The target was a Bordetella protein containing a domain that resembles the small subunit of phosphomevalonate dehydratase. Its site combined a largely hydrophobic helix, a serine-rich helical stretch, and neighboring strands and loops.

Target sequence, possibly a single domain: MKPDSAPSSAASSATSSAASTAPDYSAASTAPDYSAVTVVPGNGQGGMLALQEPLSFWGGYDAQAGTIIEARHPQFGASLRGSCLLMARAKGSSSSSSVLAEAIRNGTGPAAIIMRERDLIVALGCIVASELYGIEVPIAVVDDASWQALTALPAGTPVRVQAEAGRCTIGAGPG

Starting minibinder, 63 residues: MTEKELEEFVEGHEPFARLVQAASGGESAEEIARRARRLFRELSRQFPEVPKETIARIIARLM

Predicted structure:
């Protein structure tokens, strides 16, 4: 009458995640962390989308439609909406910060940004979105080895960015 | 206060000058972003009549 099969206590191998139910006191990471530093704090996650070429948000991204509109960009028409955006470096006008902030406001921008090079204009876009709209989009900068490892993942791989003052954790994996 | 007047104020504003210097120097990206956030907050408080979007646009344009 009381099926204590719950006592199989995830010892059942029927669920592949059962073996990973250990307490989370090692929350720092159970796999090698990517080498990342926080630029803009926050927590964000999304399907990985790596830009093949730099994008200027001003002139190159439609913040309303949420699509790349730079005609010569190899990813013309792609959306950054909800992605974990891998953008090695930025280009273009300082007005890009306003476009990025508007995309975040509209829900058409990335959920997290990972870069190889710091960029204050991109950072200002995320800072503005956080301060004006209360929407956090973290920015992390990674080293070359971490960049190569991240871009080797299949497009759309779930990537999570936990960017805190002085500590940045990036996780990647199927979800 | 007009947008042009605010822009001229920011161009001569010491905290903005320090942000520009930090962005050109060896400060970490995290510290530069922290300076930018502090400047945004300071200007928002100092000029409450100016829309915050205008303040943000001016900082971004001058960088």
């Amino acid at each position: 009458m009381k099926p204590d099969s719950a006592p199989s206590s995830a010892a059942s191998s029927a669920t592949s995640s059962a073996a990973s139910t250990a307490p989370d006191y090692s929350a720092a990471s159970t796999a090698p962390d990517y080498s990342a530093v926080t630029v803009v704090p926050g927590n964000g996650q999304g399907g990985m989308l790596a830009l093949q070429e730099p994008l200027s948000f001003w002139g190159g991204y439609d913040a309303q439609a949420g699509t790349i509109i730079e005609a010569r960009h190899p990813q013309f028409g792609a959306s950054l909406r909800g992605s974990c955006l891998l953008m090695a470096r930025a280009k273009g006008s300082s007005s890009s910060s306003s476009v990025l902030a508007e995309a975040i406001r509209n829900g058409t921008g990335p959920a997290a940004i990972i870069m190889r090079e710091r960029d204050l204009i991109v950072a200002l876009g995320c800072i503005v979105a956080s301060e004006l709209y209360g929407i956090e989009v973290p920015i992390a900068v990674v080293d070359d080895a971490s960049w190569q490892a991240l871009t080797a993942l299949p497009a759309g791989t779930p990537v999570r960015v936990q960017a805190e003052a002085g500590r940045c954790t990036i996780g990647a994996g199927p979800g | 206060m007009t947008e042009k007047e605010l822009e001229e104020f920011v161009e001569g504003h010491e905290p903005f000058a320090r942000l520009v210097q930090a962005a050109s120097g060896g400060e970490s990206a995290e510290e530069i972003a922290r300076r930018a956030r502090r400047l945004f907050r300071e200007l928002s408080r100092q000029f409450p009549e100016v829309p915050k979007e205008t303040i943000a646009r001016i900082i971004a344009r001058l960088m």

Every structure here, like every gain or loss, was a computational estimate rather than a measurement. Each variant carried swaps in the binder and was compared with the parent, the best design up to that point.

The first variant was L19F + E53K + R61G. L19 in helix 2 grazed target L120; in helix 4, E53 touched target L132 and hydrogen-bonded to Y133, while R61 brushed target S94. Relative to the parent, the predicted interaction was weaker. No reliable binding arrangement emerged, and no single swap could be blamed.

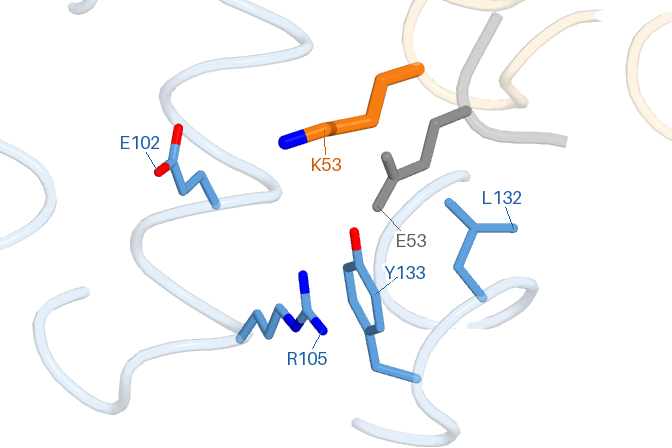
E53K near target E102, R105, L132 and Y133, with the old side chain gray, the new one orange and target residues blue. These views use one predicted model apiece and draw its polar contacts as dashes; a bond that most other predictions lack is treated as absent in the text.

R61E reversed the charge of the arginine that brushed target S94. This variant gained predicted affinity and became the parent. E61 rested against S94, and binder F40 and R57 picked up target V128 and S95, although A29, I32 and A56 lost contacts. Helix 4 may have settled better against the serines.

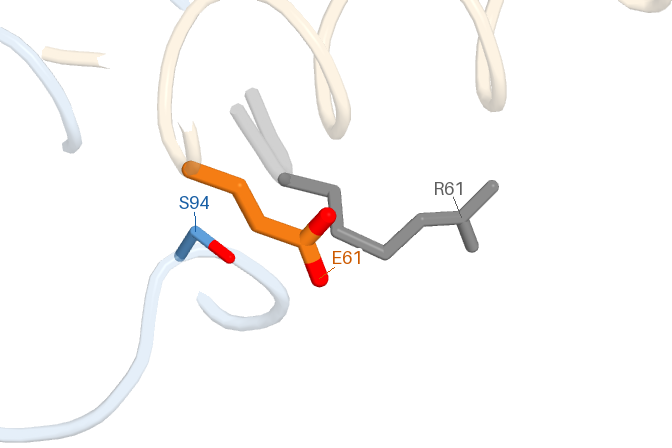
R61E beside target S94.

Next came E30D + R41H + E61Q. In helix 3, E30 touched target T38 and A165 and hydrogen-bonded to the G166 backbone, while R41 formed a salt bridge with target E131; E61 met target S94. With these swaps, the target was expected to be held far more weakly. Docking became uncertain, perhaps because aspartate lacked the reach and histidine the charge for the old bonds.

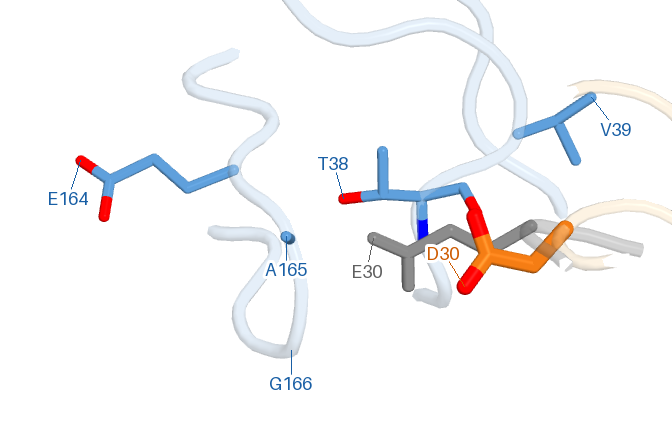
E30D near target T38, V39, E164, A165 and G166.

E53T shortened the residue that hydrogen-bonded to target Y133. The complex was predicted to form more readily, and the swap was kept. T53 made a backbone hydrogen bond with target S98 instead, suggesting that a compact side chain suited this approach to the serines.

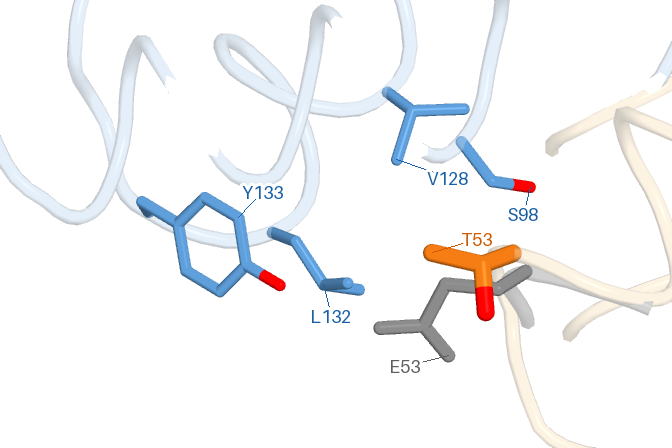
E53T among target S98, V128, L132 and Y133.

K52M removed the charge from a helix 4 residue lying against target L132. It made the computed interaction much weaker. Methionine still touched L132, so the contacts did not explain the loss.

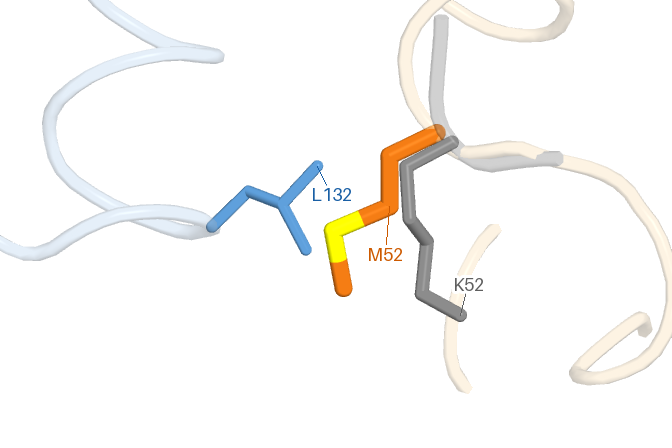
K52M beside target L132.

A56I + A60L + E61R enlarged three helix 4 residues. A56 skimmed target S97, L124 and V128, A60 sat against target S94 and I121, and E61 now only grazed S94. The variant lost a great deal of predicted affinity. It had no dependable placement; crowding was plausible, though the return to arginine could also have contributed.

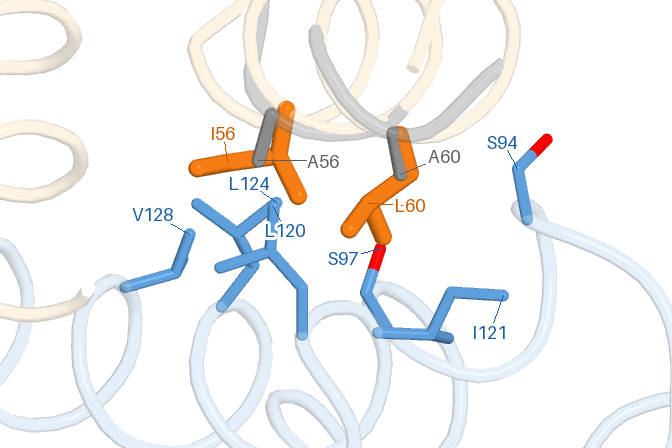
A60L and A56I laid onto the parent's pose, near target S94, S97, L120, I121, L124 and V128.

R37D changed a helix 3 arginine that lay along target I127 and formed a salt bridge with E131. The target was predicted to be held far more weakly. The model could not place the binder with confidence, probably because a short acid faced E131 where a long, complementary base had been.

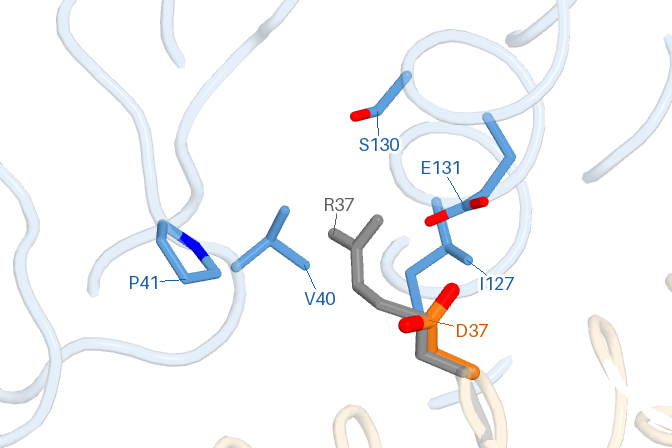
R37D laid onto the parent's pose, near target I127, S130 and E131.

A36K replaced a helix 3 alanine in light contact with target L120 and L124. The complex was expected to form much less readily. No convincing arrangement was found, and lysine likely brought too much bulk and charge to this hydrophobic patch.

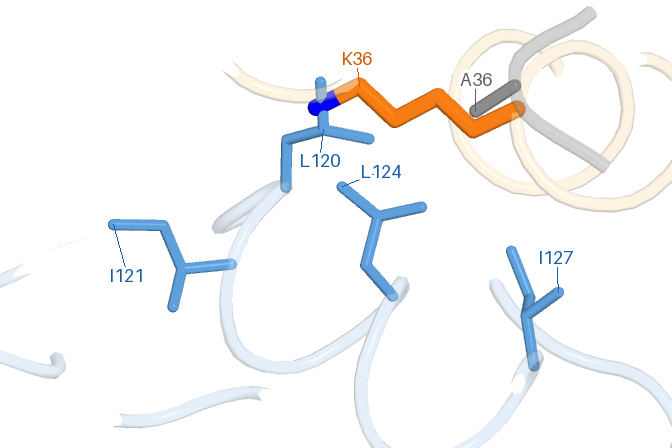
A36K laid onto the parent's pose, near target L120, I121, L124 and I127.

K52V + T53A + M63A altered the contacts with target L132, S98 and L120, respectively, the last at the binder's C-terminus. The modelled interaction was far weaker than the parent's. V52 still met L132, but the alanines only skimmed their partners. Given K52M, losing the lysine was a plausible contributor.

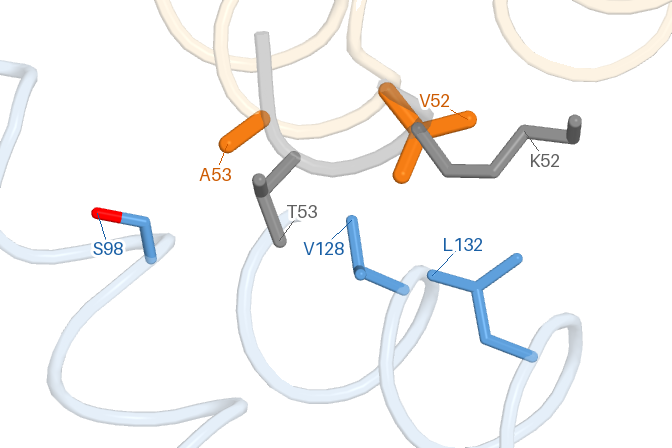
K52V and T53A near target S98, V128 and L132.

A60L, now alone, enlarged the alanine against target S94 and I121. This variant lost predicted affinity. Leucine additionally reached target L120 and L124, but binder R57 lost target S94 and S95, and binder I59 lost L124. The larger side chain seemed to gain contacts at its neighbors' expense.

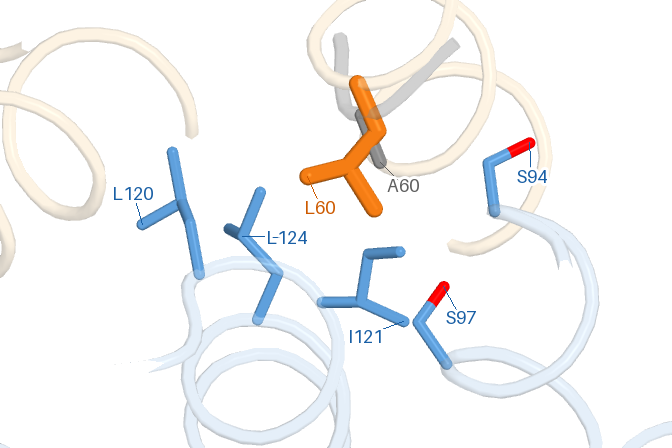
A60L among target S94, S97, L120, I121 and L124.

I59L moved the branch point of a helix 4 side chain resting on target L124. The target was expected to be held more weakly. Leucine only grazed L124, and binder R57 lost its packing with target S94, suggesting that shape mattered as well as hydrophobicity.

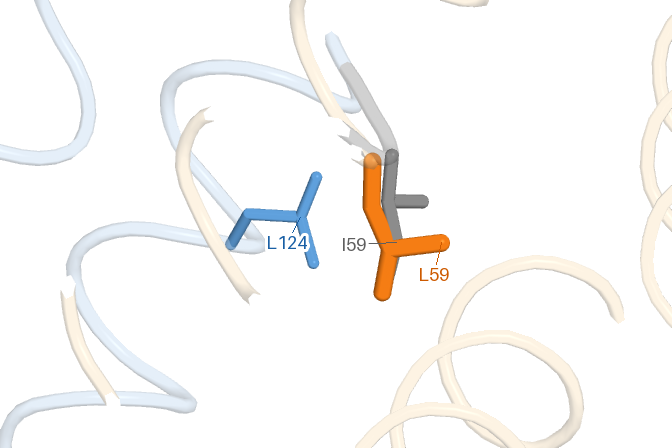
I59L beside target L124.

Another variant combined I32E + A60G + M63A. I32 in helix 3 lightly touched target R118 and L120, A60 met target S94 and I121, and M63 lay against L120. The complex was predicted to form more readily, and all three swaps entered the parent. E32 formed a salt bridge with R118 and leaned on L120, while G60 and A63 made only faint contact. A backbone hydrogen bond to R118 passed from binder A23 to S28, and binder R37 and F40 gained target S130 and L132. Charge pairing and reduced bulk may both have helped, but neither was isolated.

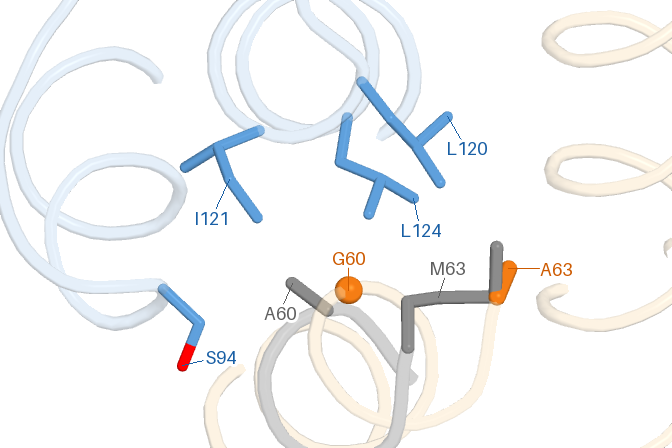
A60G and M63A near target S94, L120, I121 and L124.

A29Q + E32A + A63P followed. A29 in helix 3 touched target V39 and R118, E32 paired with R118 and touched L120, and A63 grazed L120. Together they made the predicted interaction much weaker. The binder's position became uncertain; removing the salt bridge was one possible cause, crowding by glutamine another.

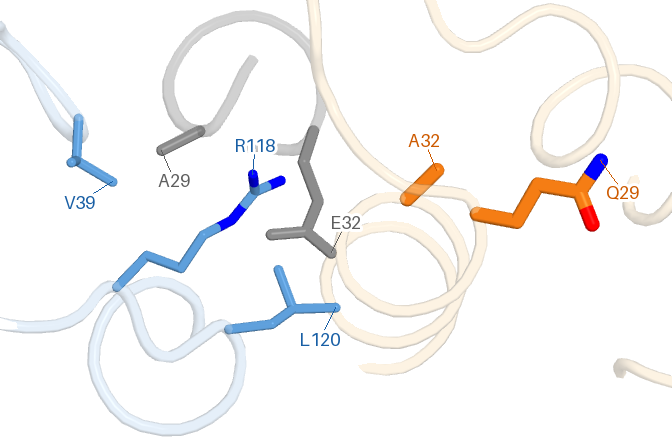
E32A and A29Q laid onto the parent's pose, near target V39, R118 and L120.

E27D shortened a loop residue that shared a backbone hydrogen bond with target R118. The variant gained computed affinity and became the parent. That bond persisted, while binder R57 gained a backbone hydrogen bond with target S94 and binder E61 lost its hydrogen bond there. The benefit may have been indirect, through the loop's shape.

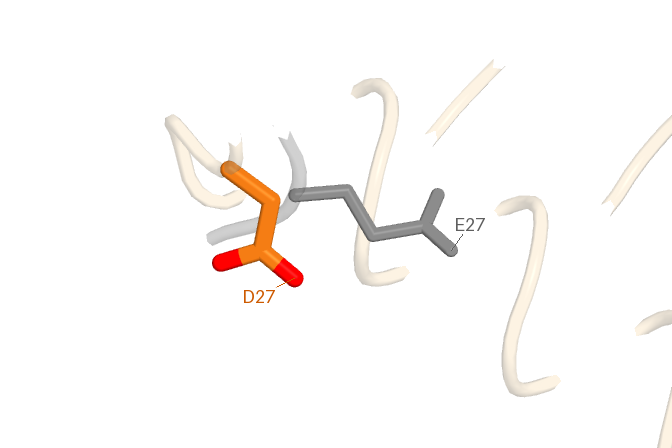
E27D, with no target residue close enough to be drawn.

I59T put a smaller, polar residue in place of the isoleucine against target L124. The target was predicted to be held far more weakly. No trustworthy docking remained, plausibly because threonine offered the leucine too little nonpolar surface.

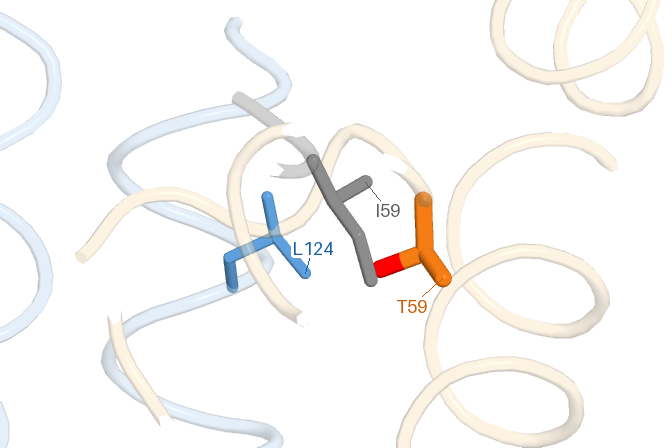
I59T laid onto the parent's pose, beside target L124.

E32D + K52R + I59M made conservative changes to residues touching target R118 and L120, L132, and L124, respectively. The complex was expected to form far less readily. D32 kept the salt bridge but lost L120, and binder S28 lost its bond to R118; R52 and M59 kept their partners. Preserving chemical class was apparently not enough.

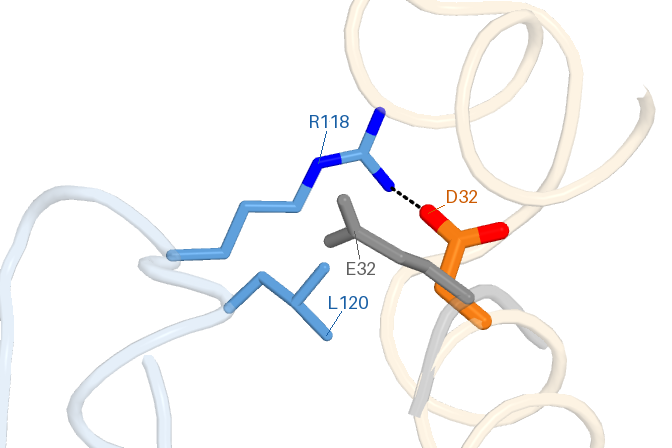
E32D beside target R118 and L120.

R35L changed a helix 3 residue with no lasting target contact. It made the predicted interaction stronger and was kept. Leucine had no steady partner on the target either, so the contacts left the gain unexplained.

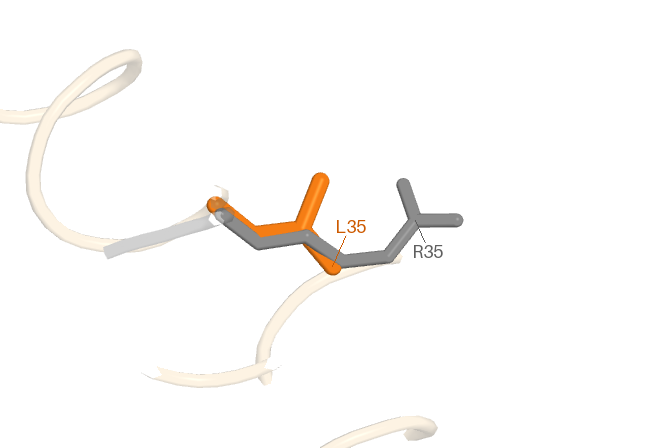
R35L, with no target residue close enough to be drawn.

R57L + I59V + E61F altered helix 4, where R57 touched target S94 and S95 and shared a backbone hydrogen bond with S94, I59 met target L124, and E61 brushed S94. The variant lost much predicted affinity. It could not be docked reliably; greasy side chains may have suited the serines poorly, and valine may have fallen short of L124.

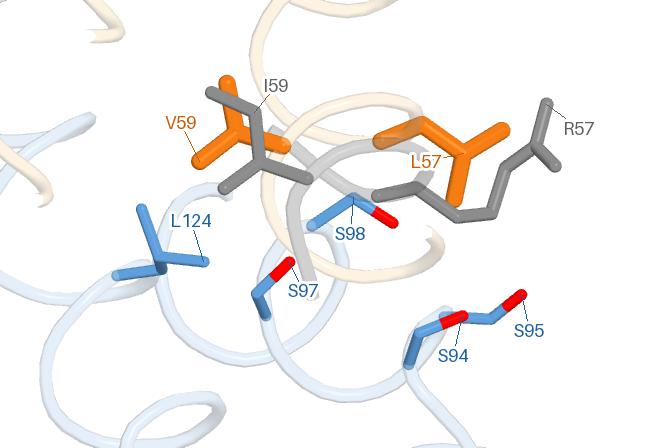
R57L and I59V near target S94, S95, S97, S98 and L124.

The best design therefore carried E27D + I32E + R35L + E53T + A60G + R61E + M63A. It had a confidently modelled interface and was predicted to bind far better than the start.

Final sequence: MTEKELEEFVEGHEPFARLVQAASGGDSAEEEARLARRLFRELSRQFPEVPKTTIARIIGELA

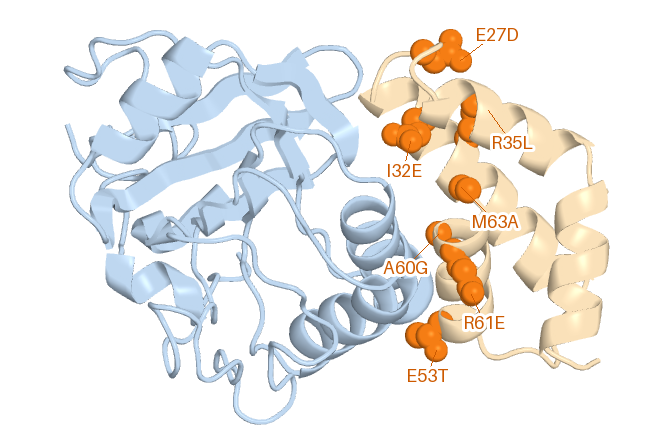
The final complex, with the target pale blue, the binder pale orange and side chains that differ from the start as orange spheres.

Overall, the predictions favored a close hydrophobic fit flanked by complementary charges. Binder R37 and R41 supplied long, basic side chains for target E131. Binder E32 paired with target R118, which also made backbone hydrogen bonds with binder A22, D27 and S28, while binder E30 reached the target G166 backbone. Between the charges, binder L19 covered target L120, F40 covered target V128 and L132, and I59 fitted target L124 better than leucine or threonine did.

The predictions also favored keeping binder positions 36 and 60 small, retaining lysine at 52, and presenting polar T53, R57 and E61 toward the target's serines. The changes to avoid were an acid at binder position 37, a polar residue at 59, and extra bulk where the helices approached closely, even when that bulk added contacts.